# Reshaping a nanobody against the UPF0235 protein AJ81_00340

The starting design is a nanobody that sits across strands, a loop and a helical face of AJ81_00340, a UPF0235 protein from Thermotogaceae. Nothing here is measured: every structure and outcome is a prediction.

Target sequence: MARVRIKVNPGARHESIEVMGDGTIKVGVTAPAVEGKANDAVCELLAKRLSLRKSDVKIVAGKTSKLKQMELPLSLEEIYRRLNRPPESRVVK

Starting nanobody: QLQLVESGGGLVQAGGSMRLSCAASRNLKDYTLGWHRQAPGKQRELVAKILFGIPNYADSVKGRFTISRDNTKNTVYLQMNSLKVEDTAVYYCAATDIESGRKYWGQGTQVTVSS

In silico complex, binder last:
């Protein structure tokens, strides 16, 4: 288990994930700045990007702040390795 | 707790090269590492950072400076090539704990580039 810092940008035009130079993971979501919706969108986006189940992605601090902590069932190195890869294309049925 | 000590600074002619070192008092595995600089009368600015092998550079130094680390020696380096007078500054090593965001600074080393 590892904890990382997330900075949420709700109501963005596009979904995005950017690793800042200090290790903060900046996450843009199109969901509105209504706390529950943006948080759900962040968890979904990161779970997909990190190849984790949504239930494995937990916001553990910063409930009312754009700066949050998330706990993940990966090492720090593995988290940042996966974030450095291009997003996988979705399989179209 | 985490102590950072810079070395390798000094006087160098424009066009020259210099390598800065930053020794840490503990393992740096779970930190982002970087170099900042501050010229007299100016704000401290980011020069380079490295996170799990991924470097990021200020535009003013891209192609001239290289950040690297040696985890076995708890050391981070800044190789500075094609130095310019405007690179004159105090250079600071920095480490940020990835989990907490707590930042640690060295005391700085002076780099002076003469024409």
């Amino acid at each position: 288990m590892a904890r990382v810092r997330i900075k949420v940008n709700p109501g963005a035009r596009h979904e995005s994930i950017e690793v800042m130079g200090d290790g903060t993971i900046k996450v843009g979501v199109t969901a509105p700045a209504v706390e529950g919706k943006a948080n759900d969108a962040v968890c979904e986006l990161l779970a997909k990007r990190l190849s984790l189940r949504k239930s494995d992605v937990k916001i553990v601090a910063g409930k009312t702040s754009k700066l949050k902590q998330m706990e993940l069932p990966l090492s720090l190195e593995e988290i940042y390795r996966r974030l450095n890869r291009p997003p996988e294309s979705r399989v179209v049925k | 707790q985490l102590q950072l000590v810079e070395s390798g600074g000094g006087l160098v002619q424009a066009g020259g090269s210099m390598r800065l070192s930053c020794a840490a008092s503990r393992n740096l595995k779970d930190y982002t590492l970087g170099w900042h600089r501050q010229a007299p009368g100016k704000q401290r600015e980011l020069v380079a950072k490295i996170l799990f092998g991924i470097p990021n550079y200020a535009d003013s130094v891209k192609g001239r400076f290289t950040i690297s680390r040696d985890n076995t020696k708890n050391t981070v380096y800044l190789q500075m090539n094609s130095l310019k007078v405007e690179d004159t500054a105090v250079y600071y090593c920095a480490a940020t704990d990835i989990e907490s965001g707590r930042k640690y600074w060295g005391q700085g080393t002076q780099v002076t580039v003469s024409s």

Numbering runs sequentially along each chain and follows no antibody scheme.

The binder's CDR2 covers the helical face, with L51 on target Y80, F52 on L76, E77 and Y80, and I54 on N84. D30 of CDR1 also meets L76. At the target's loop, binder K49 rests on G21, and T32 and T96 on D22. CDR3 reaches the strands: I98 makes a backbone hydrogen bond to target R5 while leaning on L76 and Y80, and E99 lies against R3 with a backbone hydrogen bond to Q69.

## Round 1: I54→M/I98→L

Comparing I54→M/I98→L with the starting design, the predicted binding advantage goes to the variant, and both mutations carry forward. M54 reaches beyond target N84 to Y80 and R81, and binder F52 gains a backbone hydrogen bond to R81. L98 keeps the R5 bond and Y80 contact but leaves L76. The longer, flexible methionine may follow the helix better, though neither mutation can be credited alone.

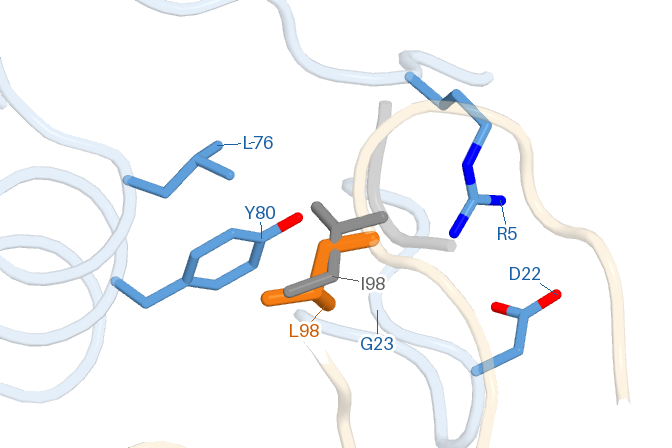
I98→L, with the old side chain gray, the new one orange, and target R5, D22, G23, L76 and Y80 blue. Each close-up shows one of several predicted models, with close polar atoms joined by dashes; the text goes by what most predictions agree on, which may be fewer bonds.

## Round 2: T96→I/E99→L

Given T96→I/E99→L, the variant is expected to fall short of the best design so far in binding. I96 still meets target D22, although binder T32 loses that contact. L99 gives up glutamate's backbone bonds to R5 and Q69 and only grazes R3. A looser hold on the strands is the likely cost.

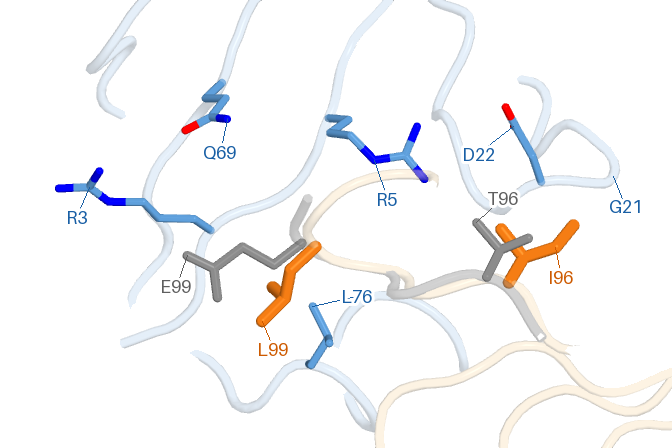
E99→L and T96→I near target R3, R5, D22 and Q69.

## Round 3: T32→S/M54→Y/G101→Q

T32→S/M54→Y/G101→Q makes predicted binding far inferior to that of the best design so far. Previously T32 touched target D22, M54 lay along the helix and G101 brushed R5. The variant cannot be placed reliably, so there are no new contacts to explain the loss.

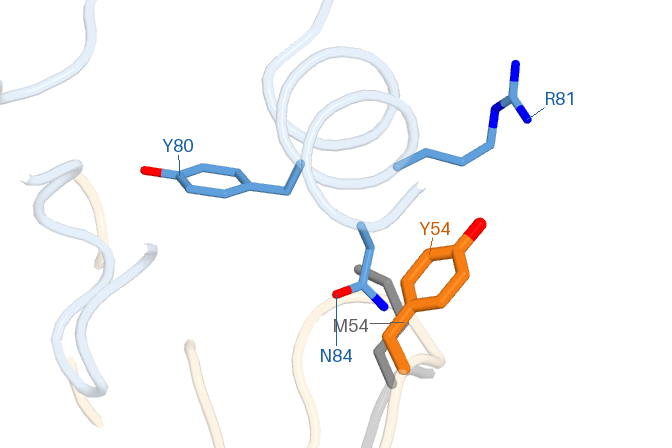
M54→Y beside target Y80, R81 and N84.

## Round 4: M54→T/L98→E/G101→H

M54→T/L98→E/G101→H renders the nanobody much less potent in modelled binding, with no dependable pose. Threonine shortens the side chain that spanned target Y80, R81 and N84, glutamate brings charge where leucine met Y80, and histidine adds bulk near R5. Any of these could contribute.

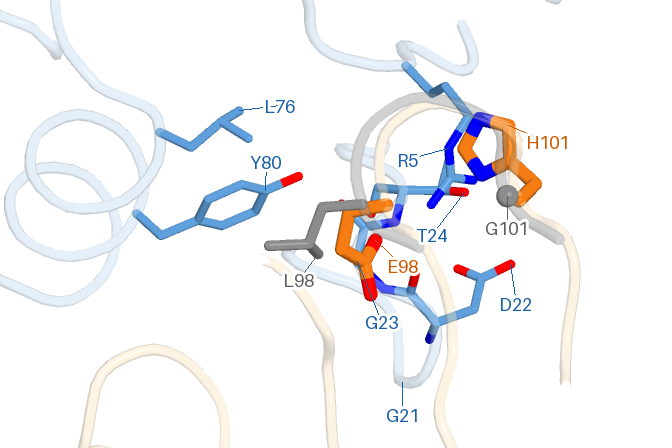
L98→E and G101→H, laid onto the earlier design's pose, near target R5, D22, L76 and Y80.

## Round 5: E99→L/S100→T

The binder is altered by E99→L/S100→T, and its predicted grip loosens. L99 keeps the contact with target R3 and the backbone bond to R5, but loses the bond to Q69. T100, like serine, hardly reaches R5. Binder F52 also loses its bond to R81, so the cost may be spread across the interface.

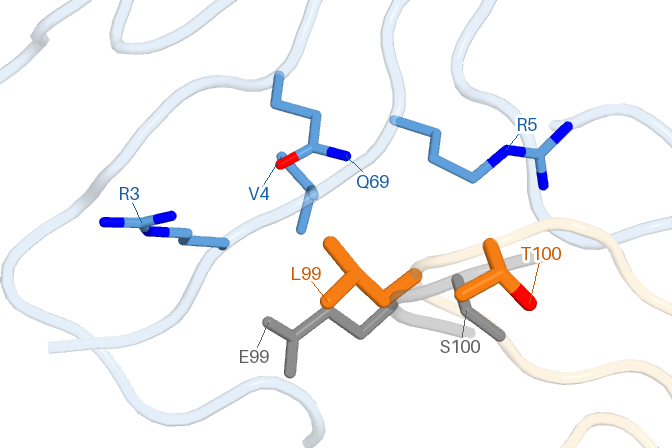
E99→L and S100→T beside target R3, V4, R5 and Q69.

## Round 6: D30→M/L98→E

Between D30→M/L98→E and the best design so far, computed binding heavily favors the latter. D30 had rested on target L76 and L98 on Y80, but the variant has no trustworthy placement. As in round 4, a carboxylate may be unwelcome on this hydrophobic patch, though neither round isolates it.

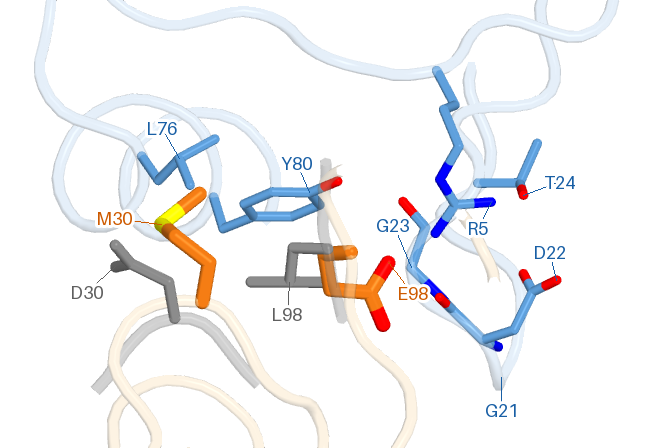
L98→E and D30→M, superposed on the earlier design's pose, near target R5, L76 and Y80.

## Round 7: T32→V

With T32→V, the variant is expected to surpass the best design so far in binding, and the mutation is kept. Threonine sat against target D22, whereas valine only skims G21, D22 and G23. Binder F52 loses its bond to R81 as well, so the contacts do not explain the gain. Swapping a hydroxyl for a methyl might make the site cheaper to desolvate, or help CDR1 settle.

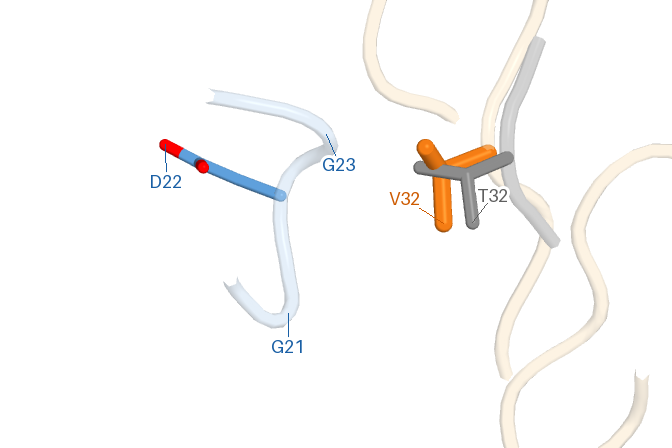
T32→V beside target G21, D22 and G23.

## Round 8: M54→F/P55→T/E99→L

In predicted binding, M54→F/P55→T/E99→L is inferior to the best design so far. F54 trades target Y80 for R81 while keeping N84, and position 55 has no lasting contact either way. L99 lies against R3 and Q69 without the backbone bond to Q69. Binder L98 gains G23 but loses its R5 bond. The new packing seems a poor substitute for those bonds.

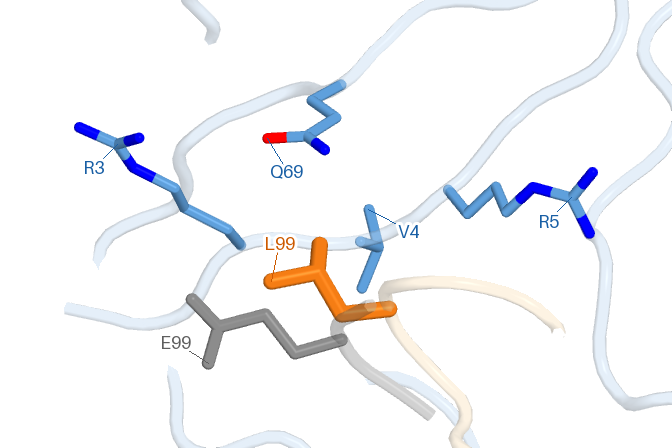
E99→L with target R3, V4, R5 and Q69.

## Round 9: F52→R/L98→W

F52→R/L98→W is predicted to render the binder far less potent, and its placement becomes uncertain. Arginine replaces the ring that covered target L76, E77 and Y80, while tryptophan needs much more room than leucine beside Y80. Lost hydrophobic packing and crowding are both plausible.

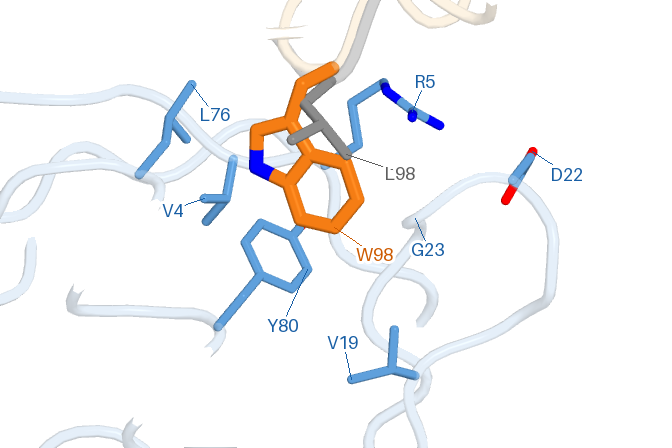
L98→W, overlaid on the earlier design's pose, among target R5, V19, G23, L76 and Y80.

## Round 10: S100→R/G101→H

The binder takes on S100→R/G101→H, and its modelled grip slackens greatly. Both original residues brushed target R5. Now H101 presses on it, and R100 finds no stable partner. Binder L98 loses its R5 bond, and E99 loses both R3 and Q69. Added bulk, or positive charge near the target's arginines, may displace CDR3.

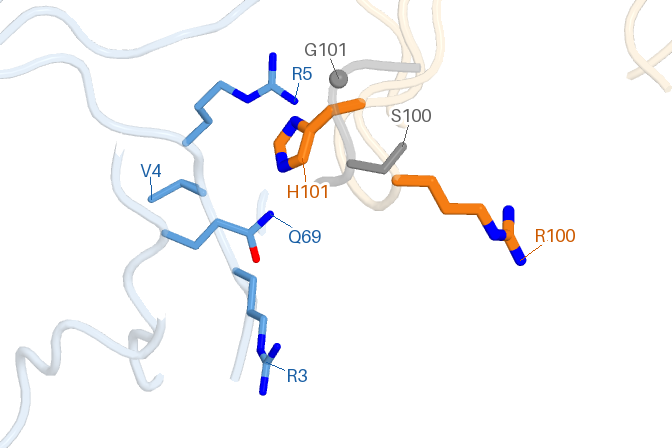
G101→H and S100→R near target R3, V4, R5 and Q69.

## Round 11: K49→I/F52→Y

Against K49→I/F52→Y, the best design so far holds a large predicted binding advantage. I49 scarcely reaches target G21, where lysine rested, while Y52 keeps phenylalanine's partners L76, E77 and Y80. The pose shifts, however, and binder E99 comes away from R3 and Q69. Changes in CDR2 can apparently cost contacts over in CDR3.

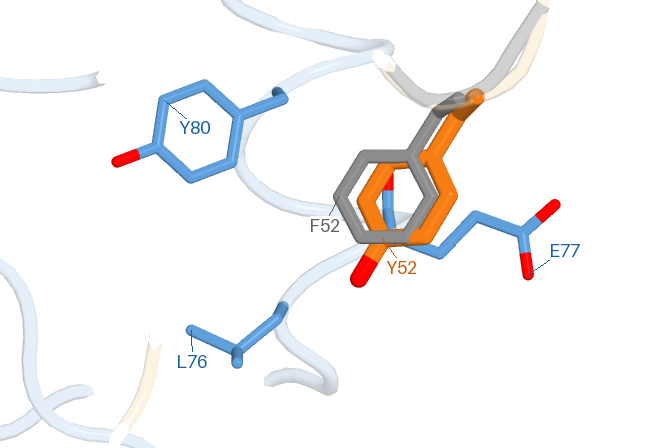
F52→Y against target L76, E77 and Y80.

## Round 12: T96→Y

Given T96→Y, binding is expected to fall below that of the best design so far. Tyrosine meets target D22 as threonine did, and binder L98 gains contact with G23, so the contacts offer no clear cause. The site may prefer a compact, β-branched side chain to a ring.

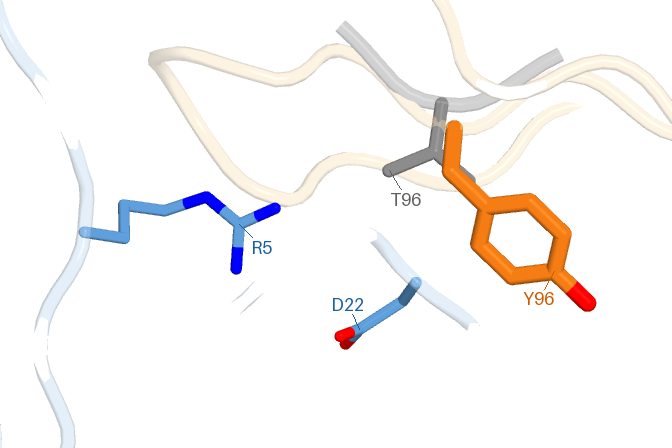
T96→Y near target R5 and D22.

## Round 13: D30→P/F52→S/D97→L

D30→P/F52→S/D97→L leaves the nanobody far inferior in computed binding, without a credible pose. Serine removes the ring that lay on the target's helix, proline constrains CDR1 where aspartate met L76, and leucine removes a negative charge near R5. Their effects cannot be separated.

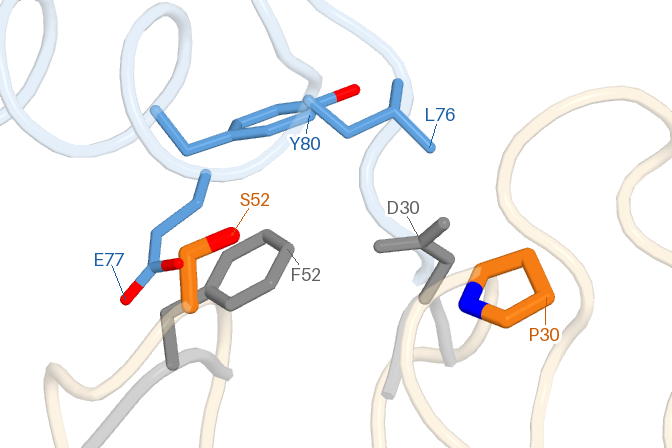
F52→S and D30→P beside target L76, E77 and Y80.

## Round 14: L98→Y/G101→Y

L98→Y/G101→Y renders the binder much less potent in the prediction. Y98 keeps leucine's contacts, adds packing against target R5, G23 and L76, and hydrogen-bonds to Y80 and the R5 backbone. Y101 bonds to R5, which glycine only grazed, and binder M54 gains V19. Yet E99 loses R3 and Q69. The extra contacts seem unable to make up for that release.

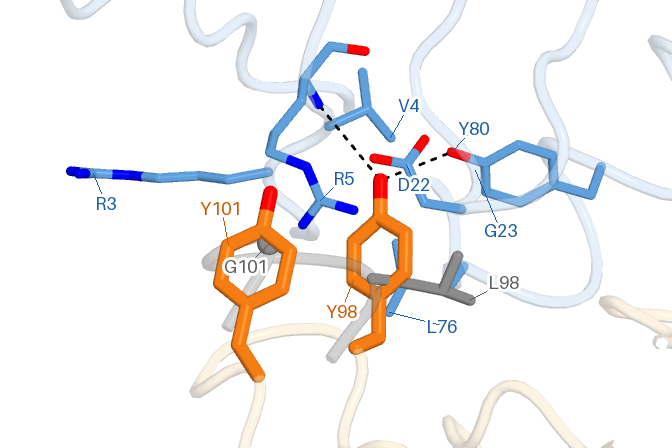
L98→Y and G101→Y among target R3, R5, G23, L76 and Y80.

## Round 15: K49→S/D97→L/E99→F

The binder is changed by K49→S/D97→L/E99→F, and its computed hold weakens sharply. S49 retains only a glancing contact with target G21, and L97 loses aspartate's light touch on R5. F99 still covers R3 but lacks the backbone bond to Q69, a loss that may again contribute.

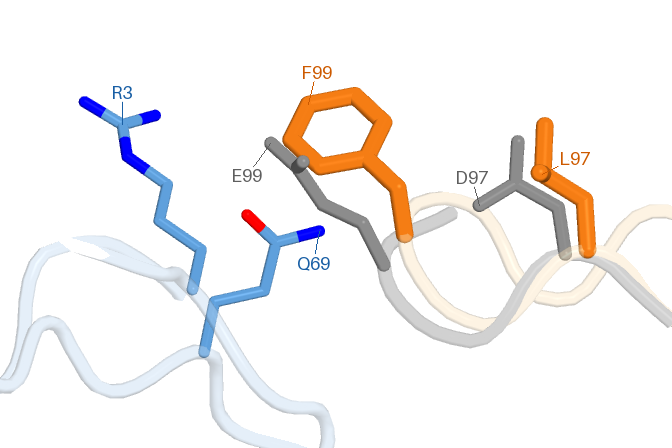
E99→F and D97→L near target R3 and Q69.

## Round 16: L28→I/T96→I/E99→T

Setting L28→I/T96→I/E99→T against the best design so far, predicted binding favors the variant, and all three mutations carry forward. Position 28 has no persistent target contact before or after, and I96 stays on D22. T99 gives up R3 but keeps the backbone bond to Q69. Round 2 also had I96, paired with an L99 that lost this bond. That suggests Q69 matters more than R3, though no mutation here is tested alone.

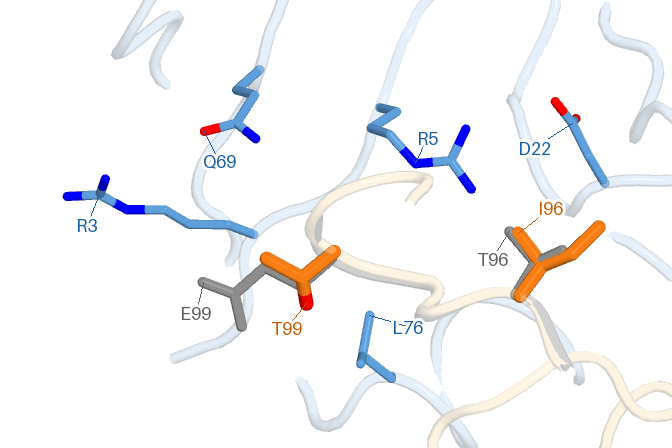
E99→T and T96→I near target R3, R5, D22 and Q69.

## Round 17: K49→T

With K49→T, the variant is expected to roughly equal the best design so far in binding, and lysine stays. Threonine loses the contact with target G21 at no evident cost. That contact therefore looks dispensable, and its weakening probably does not explain rounds 11 and 15.

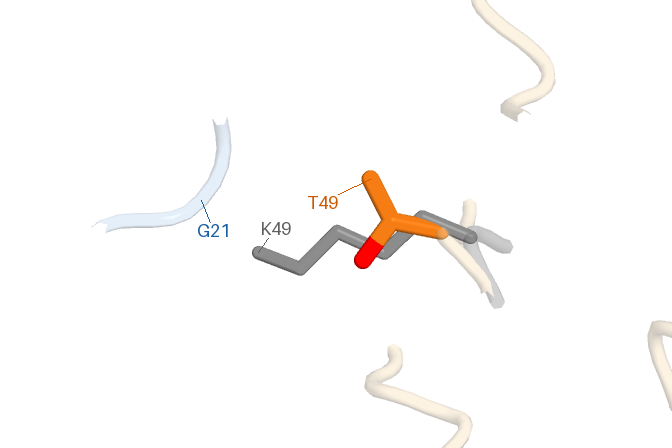
K49→T beside target G21.

## Round 18: L51→I/T99→L/R102→E

L51→I/T99→L/R102→E makes modelled binding inferior to that of the best design so far. I51 meets target Y80 as leucine did, position 102 remains without a steady partner, and binder M54 gains R81. L99 picks up R3 but drops the Q69 bond, which is the likeliest cause among the contacts.

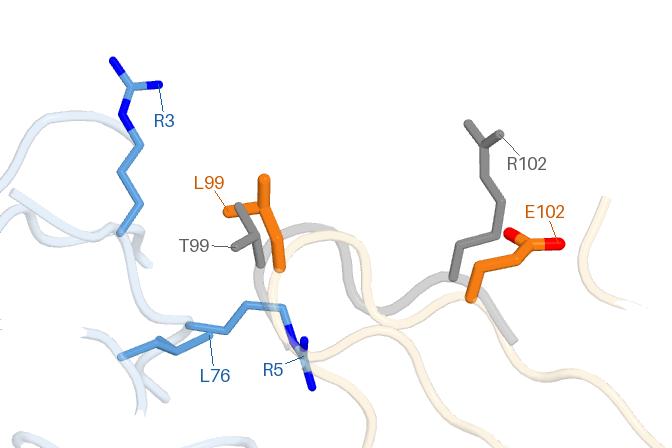
T99→L and R102→E with target R3, R5 and L76.

## The final design and what the target wants

The best design overall comes from round 16. It carries L28→I/T32→V/I54→M/T96→I/I98→L/E99→T, has a confidently modelled interface, and is predicted to bind far better than the start.

Final nanobody: QLQLVESGGGLVQAGGSMRLSCAASRNIKDYVLGWHRQAPGKQRELVAKILFGMPNYADSVKGRFTISRDNTKNTVYLQMNSLKVEDTAVYYCAAIDLTSGRKYWGQGTQVTVSS

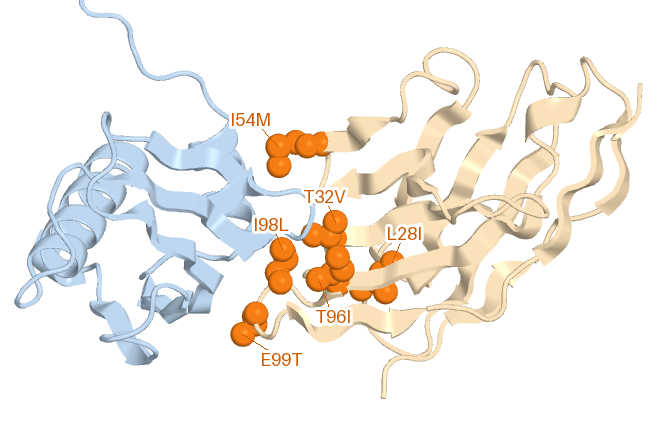
The final complex, with the target pale blue, the binder pale orange, and side chains that differ from the start as orange spheres.

On the target's helical face, the predictions favor hydrophobic cover: binder L51 and L98 on Y80, F52 across L76, E77 and Y80, and a flexible M54 spanning Y80 and N84. Binder D30 remains beside L76. Near the target's D22 loop, they favor compact, β-branched side chains, V32 and I96, with valine the only gain traced to a single mutation. Position 49 tolerates threonine as well as lysine.

At the strands, they favor a CDR3 that keeps its backbone hydrogen bonds from position 98 to target R5 and from 99 to Q69. Polar threonine or glutamate at 99 can preserve the Q69 bond, whereas every variant with leucine or phenylalanine there loses it and fares worse.

The predictions argue against tyrosine at 96. Less directly, since these mutations come in combinations, they also argue against replacing F52, putting charge or an aromatic ring at 98, and enlarging G101. Added contacts do not appear to pay when they cost the backbone bonds to the strands.